A tryptophan on a helix near the start of the target chain presents its broad indole ring to the binder. The target is a primase C-terminal 2 domain-containing protein from Alphaproteobacteria, possibly just one domain of it, and the binder is an 81-residue minibinder. All structures here are computed, and every change in binding is a prediction rather than a measurement.

Target sequence: MTKPLQALWWLKKGGFRVGPEWDQAHNICQTMEGVKAFDWVHALAHWIEADFGNADYWYRQAGERRTKPSVAEEWAHMVDVLGNKP

Starting binder: MIEVTLYNKDNEELFSIIVPEEDLPDLREFFALIGKGKTLIAVIRSEDEDGNITETEFLFRVDEDGNIKILRQKTRIVEVN

Predicted starting complex, target first:
């Protein structure tokens, strides 16, 4: 599960703000649309930019829902889950 | 630029990325989060200006509080120019 974790790394490196690091993460997610781990991170990317319509779409595609009150906490949750799965 | 690869104790790759050396402190924090309560292996591969490649392997444990303890470290030259 290396590529979704790469996207999560970029989102954190970018300070959870839109910018070049966000673009890197977003581009990674776009390479595998329809793969649940990528779609989950994709949802977070749109949460970061406050595009909640798209965030909700990608959460649905991933079969996930928002479980934490902040981007940083949801990010840490994703890292924990994806770092423990094949 | 350095290439950093993280493995679990069964040598299965968990993560790989190429970043500048100044990102190492942030990567350490990232590894602590991934490895909480586990023993992991990090391999750092770097190239100097002369094209010499070195590889440093860290066997480390992360406790439940996120603290890293290095259990073993070894460095080898992979390619000499």
């Amino acid at each position: 599960m290396t590529k979704p974790l790469q996207a999560l790394w970029w989102l954190k490196k970018g300070g959870f703000r839109v910018g070049p690091e966000w673009d890197q993460a977003h581009n990674i997610c776009q390479t595998m649309e329809g793969v649940k781990a990528f779609d989950w991170v994709h949802a977070l990317a749109h949460w970061i930019e406050a595009d909640f319509g798209n965030a909700d779409y990608w959460y649905r595609q991933a079969g996930e829902r928002r479980t934490k009150p902040s981007v940083a906490e949801e990010w840490a949750h994703m890292v924990d889950v994806l770092g423990n799965k094949p | 630029m350095i290439e950093v690869t993280l493995y679990n104790k069964d040598n299965e790759e968990l993560f790989s990325i190429i970043v500048p050396e100044e990102d190492l402190p942030d990567l350490r924090e990232f590894f602590a989060l991934i490895g909480k309560g586990k023993t992991l292996i990090a391999v750092i591969r770097s190239e100097d200006e002369d094209g010499n490649i070195t590889e440093t392997e860290f066997l480390f444990r992360v406790d439940e509080d996120g603290n890293i303890k290095i259990l073993r470290q070894k460095t080898r030259i992979v390619e000499v120019n």

That tryptophan is the target's W9, and the binder surrounds it with residues from its second strand and first helix. Each variant is compared with the parent sequence, meaning the best design so far. Replacements are always in the binder.

We begin with L33F, in the first helix, where leucine rests against the target's W75. Once L33F is in the sequence, affinity is predicted to be lower. The phenylalanine also reaches the target's A76 and V79, and binder E29 pairs with target K12, but binder E13 and D26 lose touch with target T2 and W9. A rigid ring here may cost fit elsewhere.

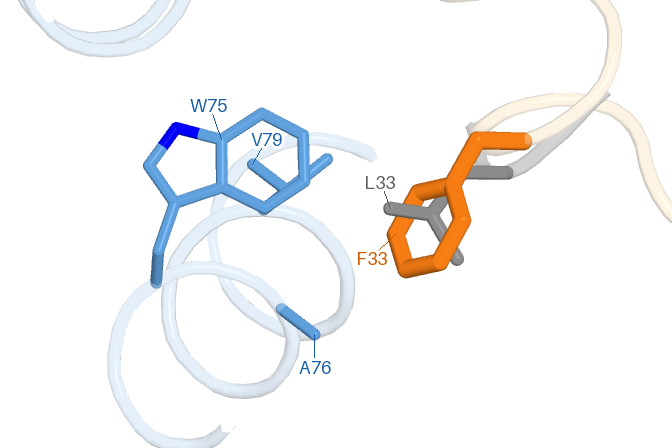
L33F beside target W75, A76 and V79, with the old side chain gray, the new one orange and the target's residues blue. Each close-up shows one of several predicted models, with close polar atoms joined by dashes; only those that persist from model to model count as bonds in the text.

The next variant combines L14A, D23P and K38V. Binder L14, on the second strand, grazes the target's M1, T2, L5 and G83. D23, in the first helix, lies against target W9 and forms a salt bridge with K13, while K38, on the third strand, hydrogen-bonds to target N84. Predicted binding, given these three, drops sharply. No reliable complex emerges. Lost polar contacts or a proline in the helix could be responsible, but the effects cannot be separated.

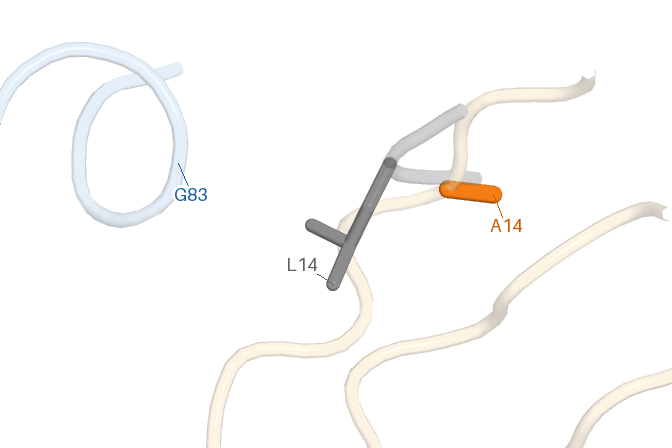
L14A near target G83, with the variant laid onto the parent's pose.

D23N alone removes the charge from the aspartate that meets target W9 and K13. With D23N, the predicted affinity falls. Asparagine still touches W9, but the salt bridge to K13 becomes a hydrogen bond, and a new pairing of binder E29 with target K12 does not compensate. Since the shape hardly changes, the charge probably matters.

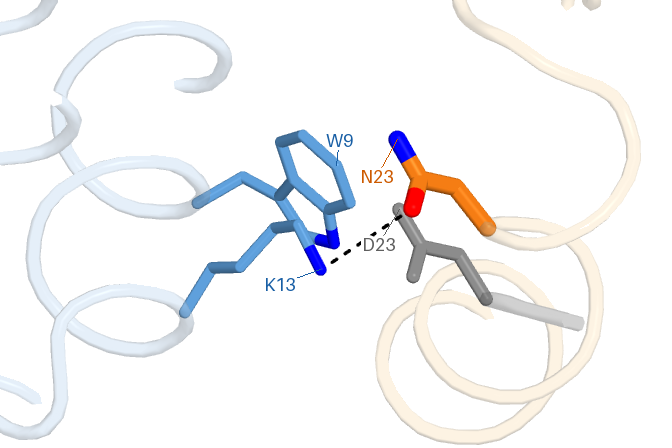
D23N with target W9 and K13.

F58Y adds a hydroxyl to a fourth-strand residue that has no lasting contact with the target. Once it is in the sequence, affinity is expected to be essentially unchanged. Tyrosine stays clear of the target too, which presumably explains the indifference.

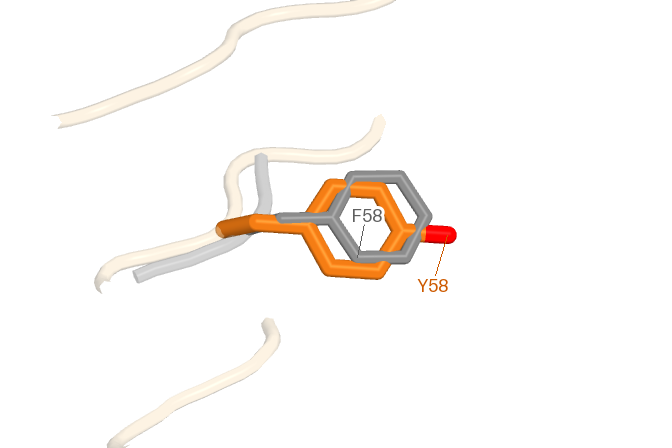
F58Y, with no target residue near enough to draw.

Now take F15L, L27H and F30P together. Binder F15, on the second strand, contacts target L5, Q6 and W9. In the helix, L27 touches W9, and F30 lies against the target's L5, W9, W75 and V79. Modelled binding, given this set, drops steeply. The binder cannot be placed with confidence. Three hydrophobic neighbours of W9 change at once and the helix acquires a proline, so no single cause can be assigned.

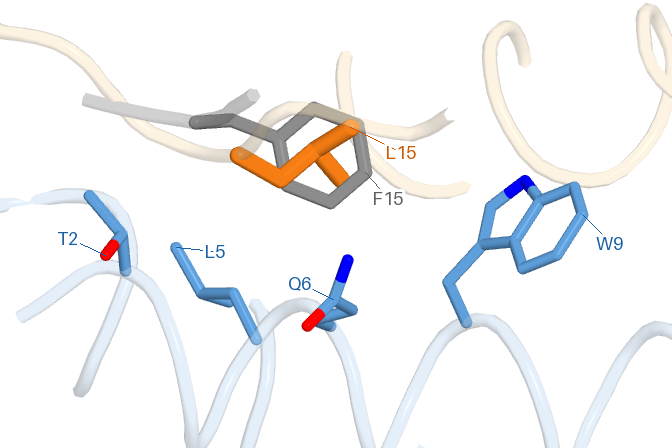
F15L with target T2, L5, Q6 and W9.

L14Q makes a polar residue of the leucine that skims target M1, T2, L5 and G83. With L14Q, the computed affinity stays about where it was. Glutamine brushes the same residues plus K85, while binder E13, F15 and I17 lose contact with target T2, W9 and W10, respectively. This peripheral position apparently need not be hydrophobic.

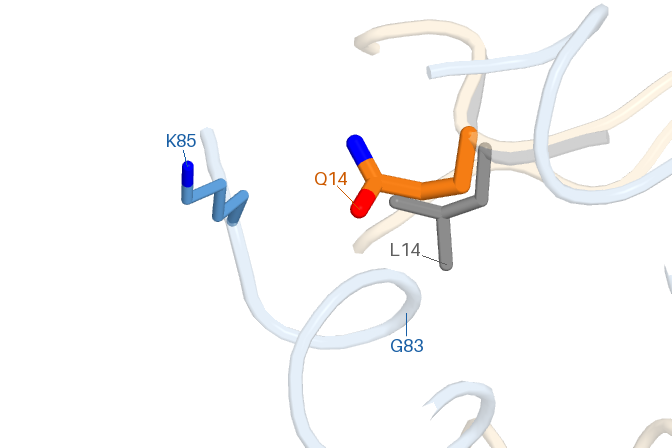
L14Q near target G83 and K85.

Another variant carries L14N, D26S and F30W. Binder L14 is at the rim, D26 in the helix leans on target W9, and F30 sits among target L5, W9, W75 and V79. Once these are in the sequence, affinity is predicted to be much lower. There is no dependable model of the complex. Tryptophan may be too large for the space at position 30, though the other replacements could contribute.

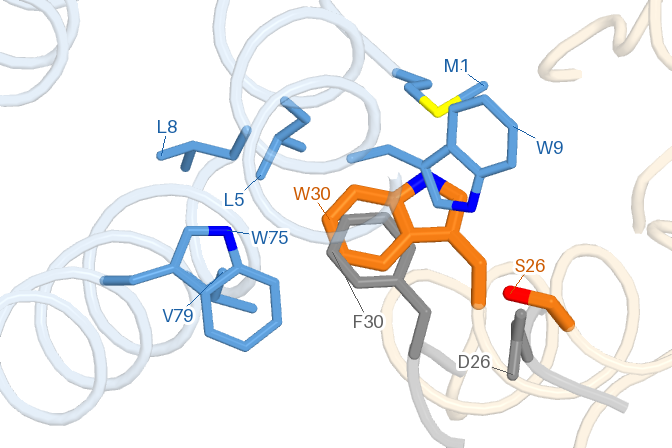
F30W and D26S with target M1, L5, L8, W9, W75 and V79.

L33I exchanges the leucine against target W75 for its isomer. Predicted binding, given L33I, stays roughly level. Isoleucine keeps W75 and adds target V79 and D80. Binder I34 gains contact with V79 and a backbone hydrogen bond to target N84, and binder E29 pairs with target K12, but the contacts with target T2 and W10 lapse. Gains and losses may simply cancel.

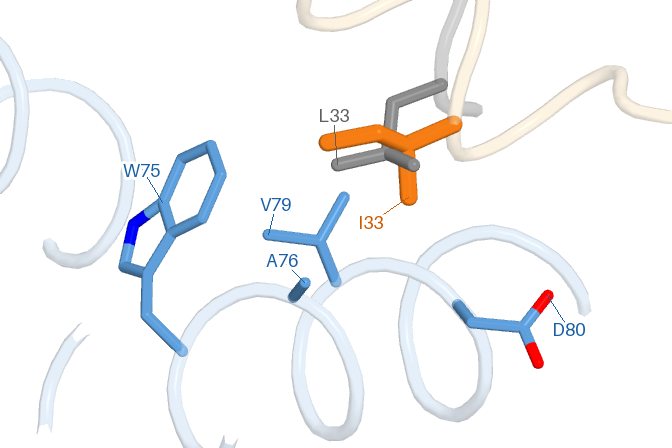
L33I beside target W75, A76, V79 and D80.

D23R reverses the charge of the residue that touches target W9 and pairs with K13. With D23R, the predicted affinity falls a long way. No trustworthy bound arrangement is found. A long, positive arginine would plausibly repel the lysine that aspartate attracts.

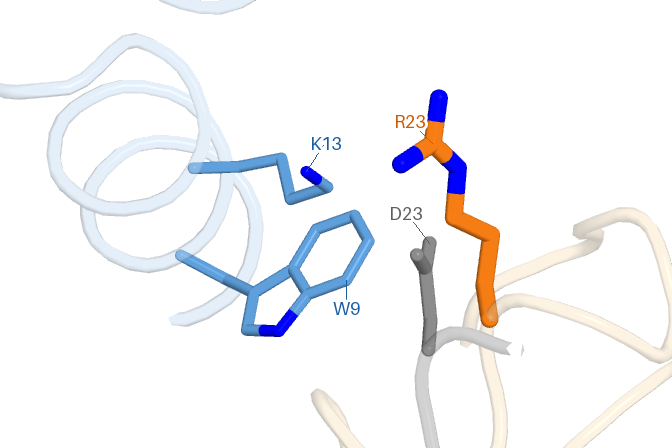
D23R with target W9 and K13.

Consider E13D, L33Q and D65E. Binder E13, in a loop, contacts target T2; L33 contacts target W75; and D65, in another loop, has no persistent partner on the target. Once all three are in the sequence, affinity is expected to be higher, and this variant becomes the parent sequence. D13 only grazes T2, E65 remains out of contact, and Q33 lies against W75, A76 and V79. Glutamine's methylenes may cover that surface while its amide stays hydrated, but none of the three replacements can be credited alone.

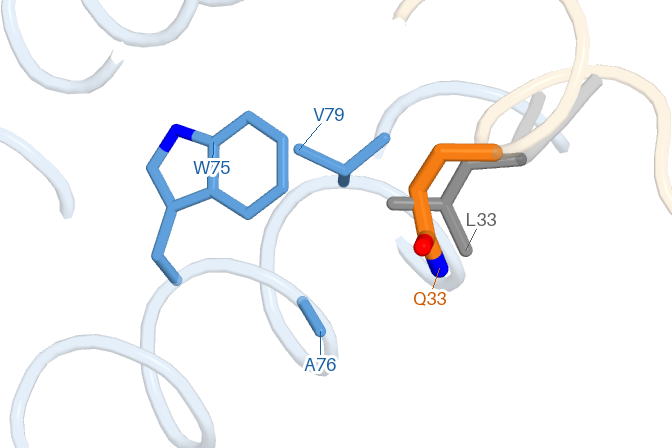
L33Q beside target W75, A76 and V79.

E12L, I17W and V19Y come next. Binder E12, in a loop, lightly touches target P86. On the second strand, I17 contacts target W9 and W10, and V19 contacts W9. Computed binding, given this trio, drops greatly. L12 still grazes P86 and Y19 still meets W9, but W17 touches target Q6 in place of both tryptophans. Large aromatics may fit poorly where compact branched residues sit, although neither is tested alone.

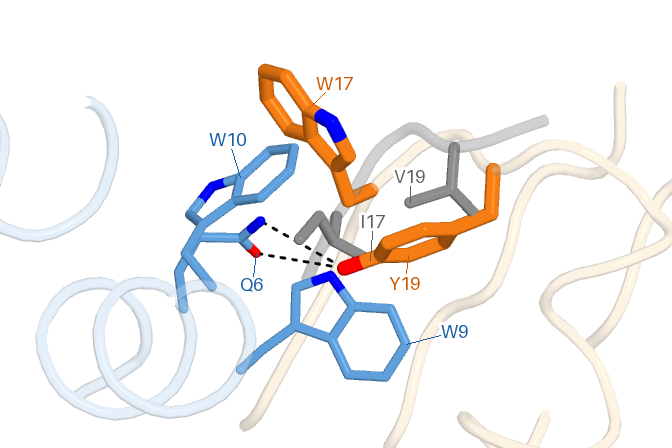
I17W and V19Y with target Q6, W9 and W10.

D26E, L27K and K38I also arrive together. In the current parent, D26 touches target W9 and forms a salt bridge with K13, L27 touches W9, and K38 hydrogen-bonds to target N84 and the backbone of G83. With these replacements, the modelled affinity falls heavily. The position of the binder becomes uncertain. Lysine brings charge into a hydrophobic contact and isoleucine cannot make K38's hydrogen bonds; either could be costly.

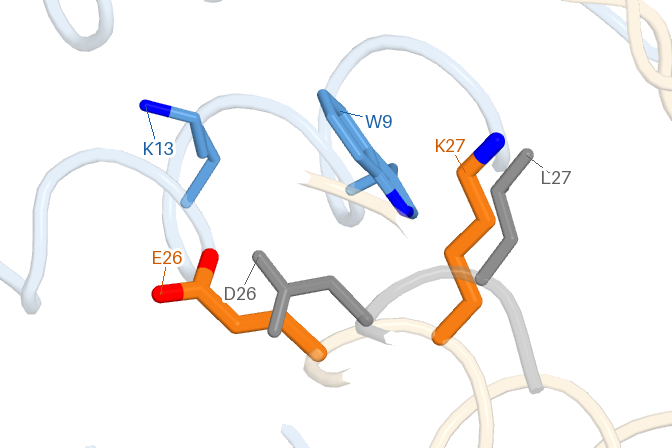
D26E and L27K with target W9 and K13.

F15M replaces the strand phenylalanine that contacts target L5, Q6 and W9. Once F15M is in the sequence, affinity is predicted to be higher, so it joins the parent sequence. Methionine keeps L5 and Q6 but leaves W9. Binder F30 now reaches target L8 and binder I34 reaches L5, while binder D23 and Q33 lose target W9 and A76, respectively. A slimmer, flexible hydrophobic side chain may let the helix settle more closely around L5 and L8.

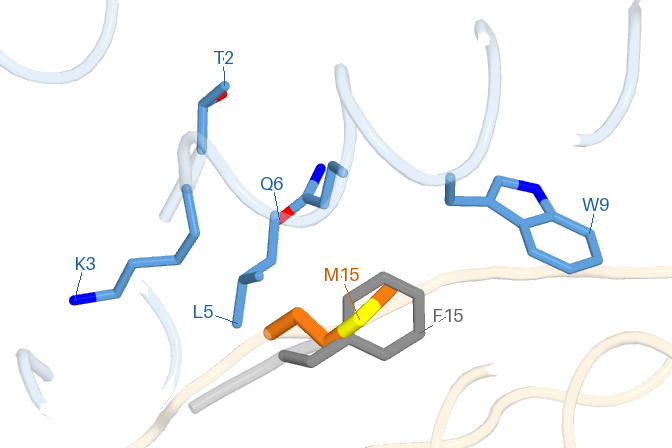
F15M with target T2, K3, L5, Q6 and W9.

D26E, now alone, lengthens the acid that meets target W9 and K13. Predicted binding, given D26E, stays about level. Glutamate retains both the ring contact and the salt bridge, so either acid seems to serve. This suggests that the earlier combined loss owes more to L27K, K38I or both.

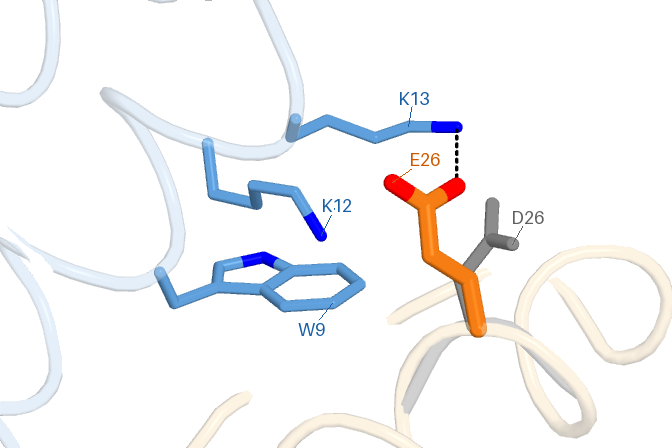
D26E with target W9, K12 and K13.

D23L puts a hydrophobic residue in place of the aspartate, whose remaining contact is its salt bridge with target K13. With D23L, the computed affinity falls sharply. Leucine merely rests against K13, while binder D26 loses target W9, and binder Q33 and I34 lose target V79. Together with the asparagine and arginine results, this points to a need for negative charge.

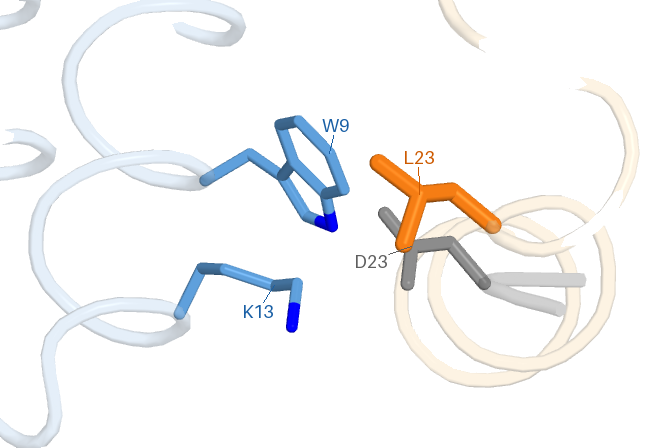
D23L with target W9 and K13.

Q33N removes a methylene from the glutamine lying on target W75 and V79. Once Q33N is in the sequence, affinity is expected to be lower. Asparagine scarcely reaches either residue, and binder I34 also loses V79. The amide alone seems insufficient. Reach probably matters, although the phenylalanine variant shows that added bulk is no substitute.

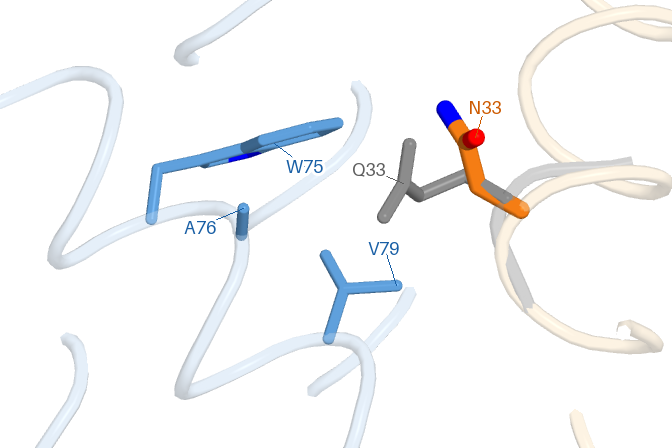
Q33N beside target W75, A76 and V79.

M15S places a small polar residue where methionine contacts target L5 and Q6. Modelled binding, given M15S, drops steeply. The binder shifts: serine hydrogen-bonds to target Q6 and the backbone of M1, and binder L6, I17 and F30 also engage M1. Meanwhile, binder E12 leaves target P86, binder F30 leaves target L8, and the bridge from binder D26 to target K13 breaks. The new hydrogen bonds apparently cannot make up for hydrophobic cover over L5.

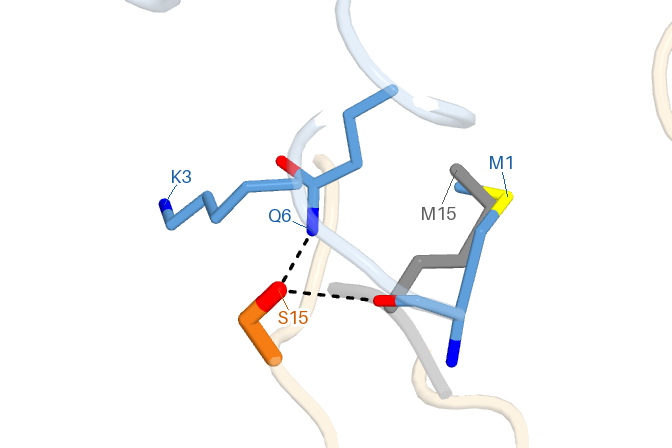
M15S with target M1, K3 and Q6, the parent binder laid onto the new pose.

The best design overall carries E13D, F15M, L33Q and D65E. It is predicted to bind far better than the starting binder, and its interface is modelled with confidence.

Final binder: MIEVTLYNKDNEDLMSIIVPEEDLPDLREFFAQIGKGKTLIAVIRSEDEDGNITETEFLFRVDEEGNIKILRQKTRIVEVN

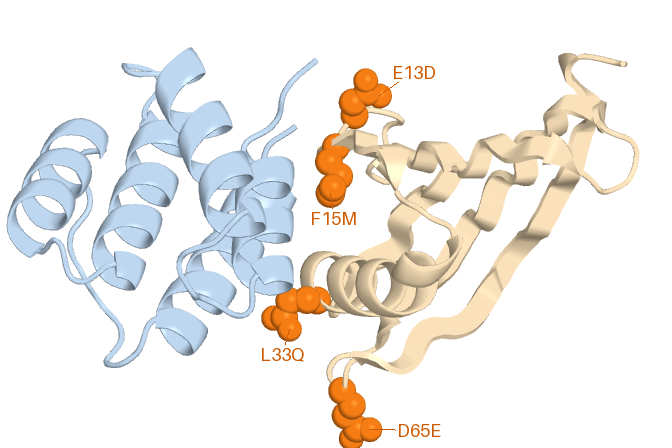
The whole final complex, with the target pale blue, the binder pale orange and side chains that differ from the start as orange spheres.

For this target, the predictions favor a close hydrophobic fit edged with charge. Binder I17, V19 and L27 surround target W9, while F30 links it to the target's L5, L8, W75 and V79, with I34 alongside. The evidence for keeping these residues comes from contacts and combined variants, not single replacements. At binder position 15, flexible methionine is preferred to phenylalanine against target L5 and Q6.

Target K13 calls for aspartate at binder position 23 and accepts either acid at 26. Position 33 suits a side chain of moderate length, such as glutamine, that reaches target W75 and V79, and K38 supplies hydrogen bonds to target G83 and N84. The predictions disfavor neutral or positive residues at 23, serine at 15, and phenylalanine or asparagine at 33. More tentatively, they argue against proline in the first helix and against bulkier aromatics or positive charge around the target's W9.